Reading an antibody interface on a bacterial lysozyme inhibitor domain

The target was a C-type lysozyme inhibitor domain-containing protein from Pseudomonas sp. PA15(2017). Inhibitors of this kind help bacteria withstand the lysozyme of their hosts. Every structure and every binding outcome described here was computed by a model, not measured at the bench.

Target sequence: MPAAALVAACMIQVGCGSAPEERFELPGAGPTEIEKSTYQCEGGTTVAVTYANRGDTSVTLLTPPDEKEVLLVRVIAASGAKYVGDRYEWWTKGDSASYTKYADEEISLQCVETK

The binder was an antibody Fv, with a heavy chain (HC) and a light chain (LC), each numbered sequentially as shown.

Starting design: VH: QVQLPESGPRLVKPSETLSLTCSVSGEIINSPFQMWTWIRQHPGKGLEWIGNIFYRGLTQYSPSLKTRLTISIDTSKNQFYLRLNSATAADTAVYYCARNSPIEEEGGLRGAAMDVWGQGTTVTVSS VL: DIVMTQSPLSLPVTPGEPASISCRSSQSLVERNGNSDLDWYLQKPGQSPQLLIYLASIRFSGVPDRFSGSGSGTYFTLKISRVEAEDVGVYYCMQDYKTPYTFGQGTKVEIK

In its modelled pose, the starting design laid both chains across the target. On the HC side, Phe54 and Leu58 covered target Gln110, with Leu58 also reaching Glu42, Cys111 and Val112. HC Arg56 formed a salt bridge with Glu42, and HC Arg110 rested on Ala78. On the LC side, Arg32 paired with target Glu35, while Glu31, Asn33 and Asn35 hydrogen-bonded to the target's backbone. LC Tyr97, Lys98 and Thr99 gathered around Asp95. Each round below was compared with the best design so far, the parent.

Round 1. Two replacements were made together, HC A112K and LC T99Y. HC Ala112 only grazed target Ser79, while LC Thr99 hydrogen-bonded to Asp95 through its side chain and to Asp95 and Lys115 through its backbone. The pair was predicted to bind far worse, and the parent stayed. The model gave no trustworthy placement, so there were no new contacts to read. Tyrosine is much bulkier than threonine and may not have fitted beside Asp95, but either change could have been responsible.

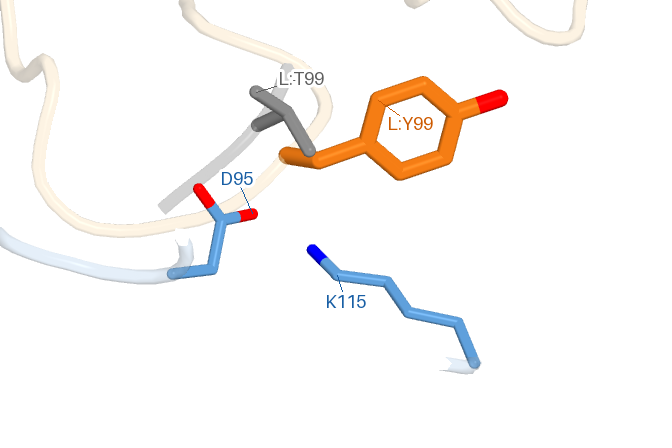
LC T99Y beside target Asp95 and Lys115, with the old side chain in gray, the new one in orange and target residues in blue. Only one of the repeated predictions is pictured each time, with dashes for its possible hydrogen bonds; the discussion ignores those that don't recur across predictions.

Round 2. HC G57M was made alone. Gly57 sat in the second HC loop and had no steady contact with the target. The replacement is expected to hurt binding badly, so the parent was kept. Again the model offered no reliable pose. With no contact lost, the interface does not explain the result; one possibility is that a large side chain in place of none disturbed the loop.

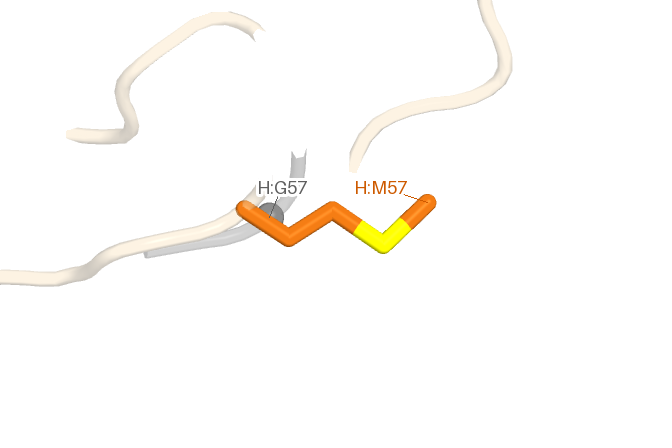
HC G57M laid onto the earlier design's pose, where no target residue is close enough to be drawn.

Round 3. HC L109M was combined with LC T99S. HC Leu109 lightly brushed target Ala78, and LC Thr99 held Asp95 and Lys115 as before. The result was a predicted binder about as good as the parent, which was retained. Ser99 kept all of the threonine's hydrogen bonds, probably because it carries the same hydroxyl group. HC Met109 made only light contact with Ala78 and Ser79. Nearby, LC Tyr101 gained a hydrogen bond to Asp95 while LC Lys98 lost its packing there.

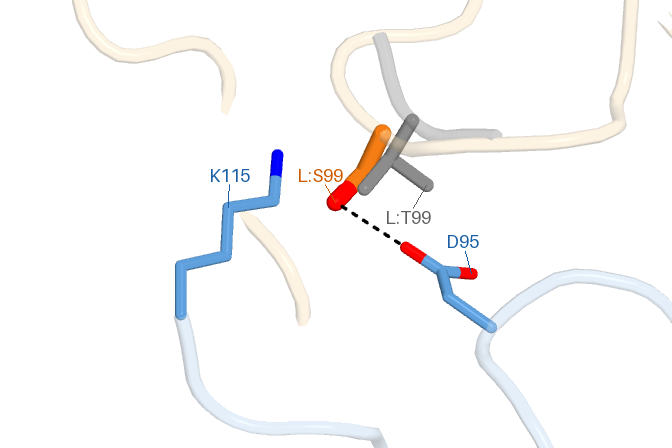
LC T99S beside target Asp95 and Lys115.

Round 4. The replacements were HC R56Y and HC R110Q. Arg56 formed a salt bridge with target Glu42 and a side-chain hydrogen bond to the backbone of Ser108; Arg110 leaned on Ala78. Together they were predicted to destabilize the complex severely, and the parent carried on. No dependable pose came back. Tyrosine cannot replace arginine's positive charge opposite Glu42, which may have mattered, though the two changes were not separated.

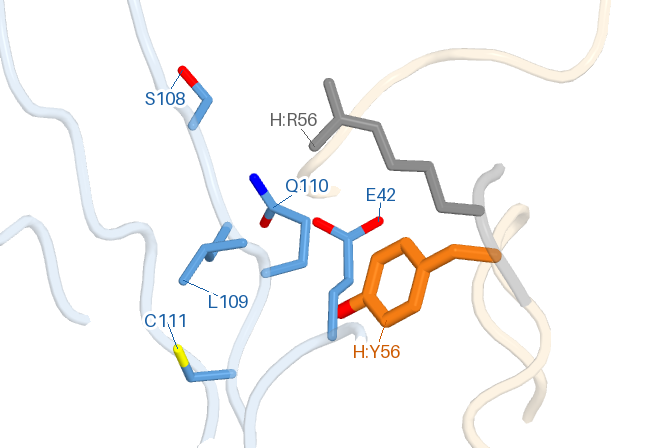
HC R56Y near target Glu42, Ser108, Leu109, Gln110 and Cys111.

Round 5. HC F54L was paired with LC T99D. Phe54 lay against target Gln110, and Thr99 made its hydrogen bonds to Asp95 and Lys115. This was a poorer predicted binder, and the parent was unchanged. The model did not settle on a pose it could support. An aspartate at LC 99 would put a second negative charge near Asp95, a likely source of repulsion, but the loss of the aromatic ring at HC 54 could also have contributed.

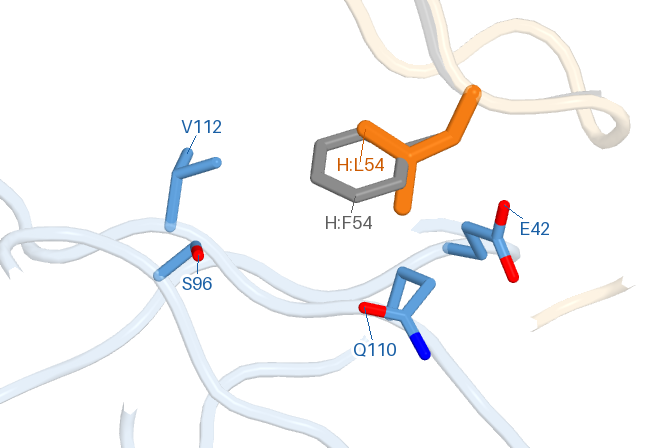
HC F54L laid onto the earlier design's pose, near target Glu42, Ser96, Gln110 and Val112.

Round 6. HC F54S and HC L58N were introduced together. Phe54 covered target Gln110, and Leu58 packed against Glu42, Gln110, Cys111 and Val112. The double replacement was predicted to bind far worse, leaving the parent in place. No confident arrangement was available to inspect. Both changes swapped a large nonpolar side chain for a smaller polar one, so lost nonpolar contact is a reasonable suspicion, with the blame undivided.

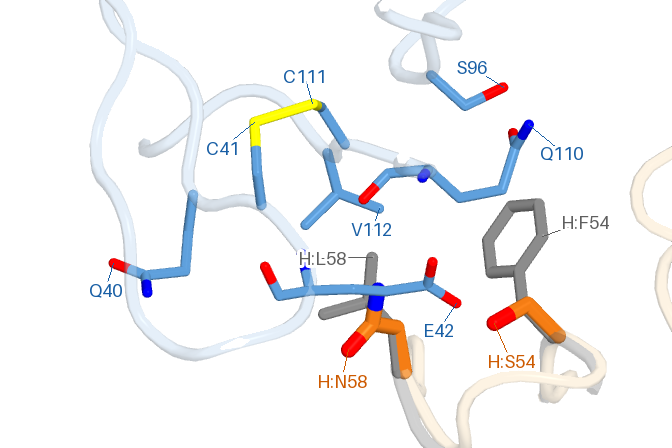
HC L58N and F54S laid onto the earlier design's pose, near target Glu42, Gln110, Cys111 and Val112.

Round 7. HC R110Y and HC A112I were made together. Arg110 rested on target Ala78, and Ala112 just grazed Ser79. The combination was predicted to bind far better and became the new parent. Tyr110 now packed on Trp91 and paired backbone to backbone with Ser79. Ile112 packed on Ser79, Trp91 and Lys93, and its backbone hydrogen-bonded to Ser79. HC Leu109 also settled onto Ile76 and Ala77, and the LC Asn33 side chain reached the backbone of Ala77. The likely gain was nonpolar and aromatic surface against Trp91, although the two replacements cannot be credited separately.

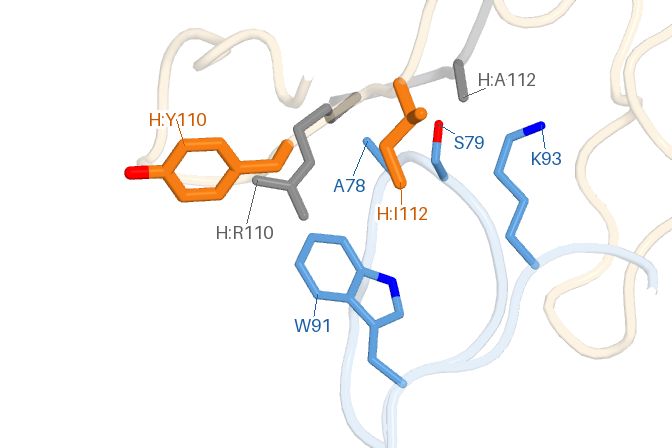
HC R110Y and A112I near target Ala78, Ser79, Trp91 and Lys93.

Round 8. The next pair was HC N30R and HC S31A. Asn30 lightly touched target Ser108 and Gln110, and Ser31 touched Gln110 just as lightly. The pair is expected to help binding, and it was carried forward as the parent. The Arg30 side chain hydrogen-bonded to the backbone of Ser108, while Ala31 kept its slight contact. Arginine's longer, polar side chain may explain the gain, but Ala31 was never tested alone.

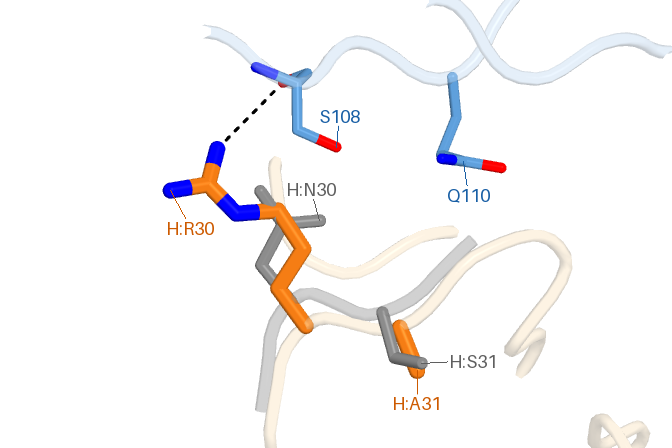
HC N30R and S31A near target Ser108 and Gln110.

Round 9. LC E31N was tested alone. In the parent, Glu31 packed on target Gly80 and Lys93, and its side chain hydrogen-bonded to the backbone of Gly94. The replacement made a far poorer predicted binder, so the parent stood. Asn31 made only slight contact with Gly80. LC Asp37 moved against Lys93, but HC Arg56, Leu109 and Ile112 each lost a contact elsewhere. Losing a negative charge near Lys93 is the likeliest reason.

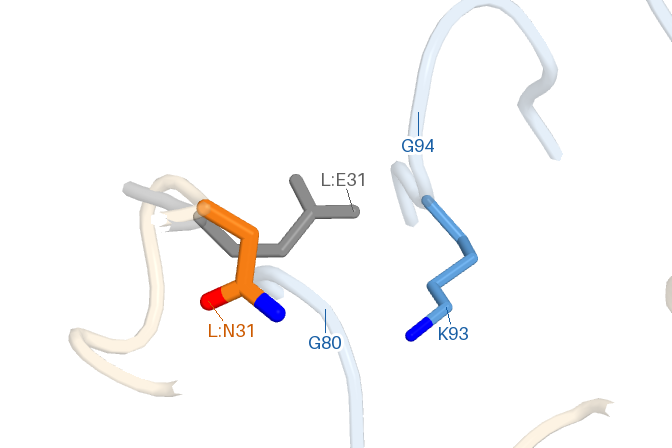
LC E31N near target Gly80, Lys93 and Gly94.

Round 10. HC E105L was also a single replacement. Glu105 sat in the third HC loop, making marginal contact with target Ala78. The change was predicted to stabilize the complex, and it gave the new parent. Leu105 touched Ala78 just as marginally as glutamate had, so the contacts do not explain the improvement.

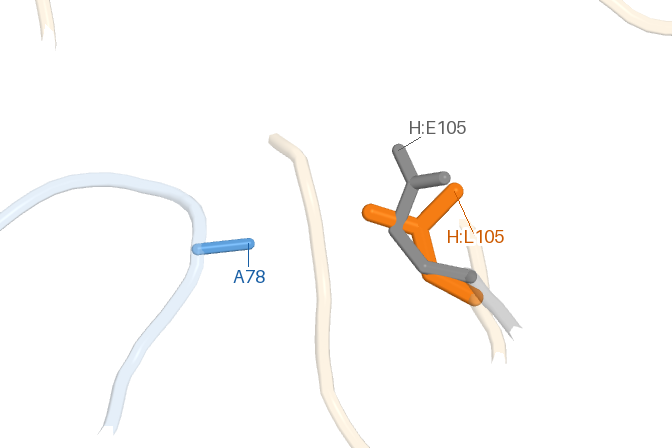
HC E105L near target Ala78.

Round 11. HC R56K was made by itself. In this parent, Arg56 packed on target Glu42 and hydrogen-bonded to it through its backbone. Predicted binding was essentially unchanged, and the parent was kept. Lys56 made the same contacts. Both side chains are long and positively charged, which suits a position beside Glu42.

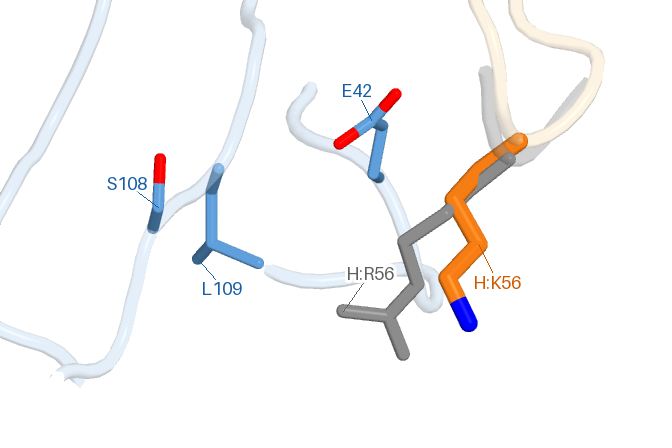
HC R56K near target Glu42, Ser108 and Leu109.

Round 12. HC Y55F was joined by LC K98G. Tyr55 made faint contact with target Glu42, and Lys98 lay at the edge of Asp95 and Glu113. The model expected little change in binding, and the parent was retained. Phe55 behaved like the tyrosine, while Gly98 kept only a light touch on Asp95. Neighboring LC Asp96 and Tyr97 lost contacts with Lys93, Gly94 and Asp95. Why those losses cost so little is not clear from the contacts.

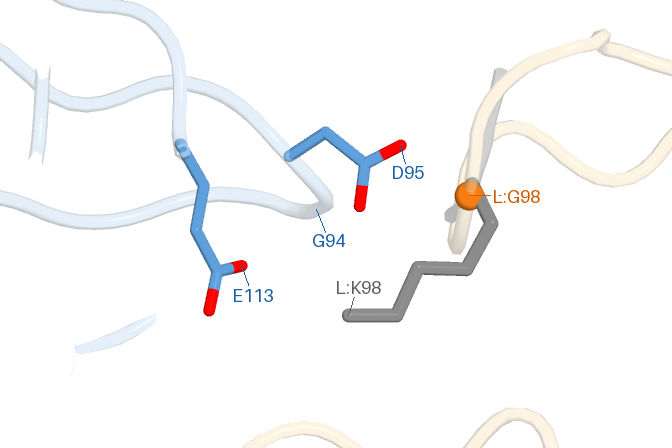
LC K98G near target Gly94, Asp95 and Glu113.

Round 13. HC L58Y and LC R32L came together. Leu58 packed on target Glu42, Cys111 and Val112. Arg32 formed a salt bridge with Glu35, packed on Tyr51 and hydrogen-bonded to Arg74 through its backbone. The pair was predicted to bind far worse, and the parent remained. Tyr58 still packed on Glu42 and Val112 and gained a side-chain hydrogen bond to the backbone of Gln40, but Leu32 only packed on Arg74. The lost charge pairing with Glu35 is a plausible cause, though the HC change was not ruled out.

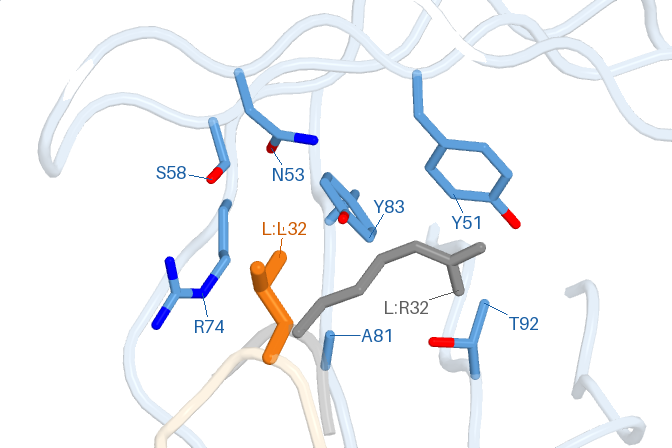
LC R32L near target Tyr51, Arg74, Tyr83 and neighboring residues.

Round 14. HC F33Y and HC F54M were made together. Phe33 packed across target residues Trp91 to Lys93 and Ser96 to Ser98, with a backbone hydrogen bond to Gln110; Phe54 packed on Gln110. The result is expected to hurt binding, and the parent held. Tyr33 kept only Trp91 and Ser98, whereas Met54 still packed on Gln110. The added polar hydroxyl may have suited this surface poorly, but the pair leaves the cause open.

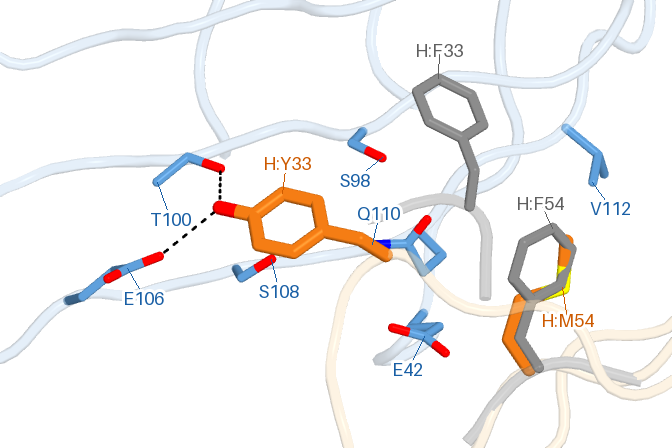
HC F33Y and F54M near target Ser98, Ser108, Gln110 and neighboring residues.

Round 15. LC K98R was tried alone. Lys98 made marginal contact with target Asp95 and Glu113. Predicted binding stayed level with the parent, which was not replaced. Arg98 packed on Asp95, and its side chain hydrogen-bonded to the backbone of Gly94. These extra contacts brought no clear predicted benefit, perhaps because the positive charge was already present.

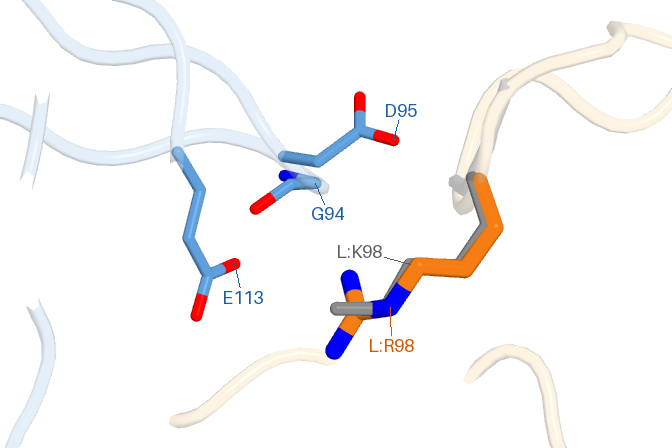
LC K98R near target Gly94, Asp95 and Glu113.

Round 16. LC L55A was another single replacement. Leu55 packed on target Ala78 and Ser79. The variant was predicted to bind worse than the parent, which was kept. Ala55 only skimmed those two residues, and LC Asn33 lost its side-chain hydrogen bond to the backbone of Ala78. HC Tyr110 and LC Asp37 each gained a contact, evidently without making up the difference. The smaller side chain probably left too little nonpolar contact.

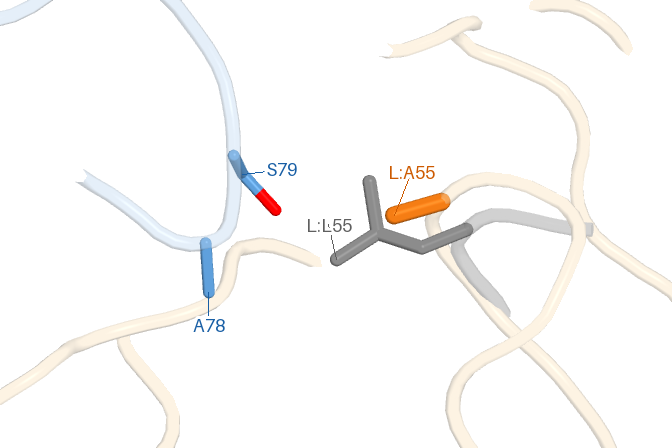
LC L55A near target Ala78 and Ser79.

The best design overall was the parent set in round 10, carrying HC N30R, S31A, E105L, R110Y and A112I. It is predicted to bind far better than the starting design.

Final design: VH: QVQLPESGPRLVKPSETLSLTCSVSGEIIRAPFQMWTWIRQHPGKGLEWIGNIFYRGLTQYSPSLKTRLTISIDTSKNQFYLRLNSATAADTAVYYCARNSPIELEGGLYGIAMDVWGQGTTVTVSS VL: DIVMTQSPLSLPVTPGEPASISCRSSQSLVERNGNSDLDWYLQKPGQSPQLLIYLASIRFSGVPDRFSGSGSGTYFTLKISRVEAEDVGVYYCMQDYKTPYTFGQGTKVEIK

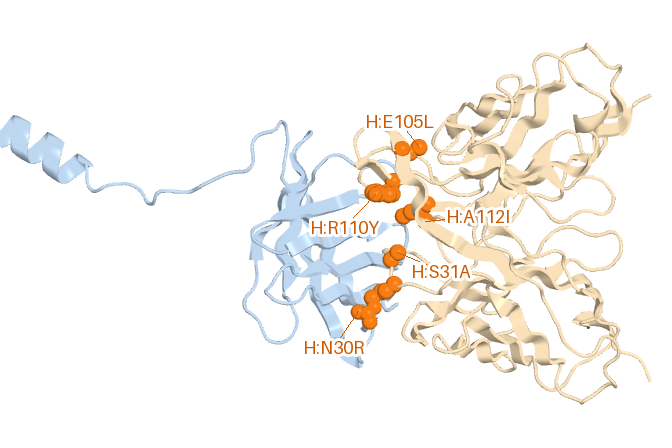
The whole final complex, with the target in pale blue, the binder in pale orange and the side chains that differ from the start as orange spheres.

What the predictions favor is a binder that covers the target's nonpolar and aromatic patches and matches its charges. Around Trp91 and Ser79, they favor tyrosine at HC 110 and isoleucine at HC 112, tested only as a pair. Lysine at HC 112 appeared in a failed pair, and would sit near the target's own Lys93. Leucine at LC 55 has firmer support, since trimming it alone weakened predicted binding.

Charge matters at the edges. Glutamate at LC 31 suits Lys93 and the Gly94 backbone, and its loss alone was costly. Beside Glu42, HC 56 accepts arginine or lysine; tyrosine fared badly there, though in a pair. Arginine at LC 32, facing Glu35, looks worth keeping, with the same caution.

Phenylalanine at HC 33 and 54 and leucine at HC 58 are the safer choices near Gln110 and Val112, because every pair that altered them did worse, although none isolates a single position. At LC 99, a small hydroxyl side chain suits Asp95: serine held level, while pairs with aspartate or tyrosine lost ground. LC 98 is tolerant, arginine at HC 30 is promising but was tested only alongside alanine at HC 31, and leucine at HC 105 helps for reasons the contacts do not show. The predictions also warn against bulk at HC Gly57, even though it touches nothing.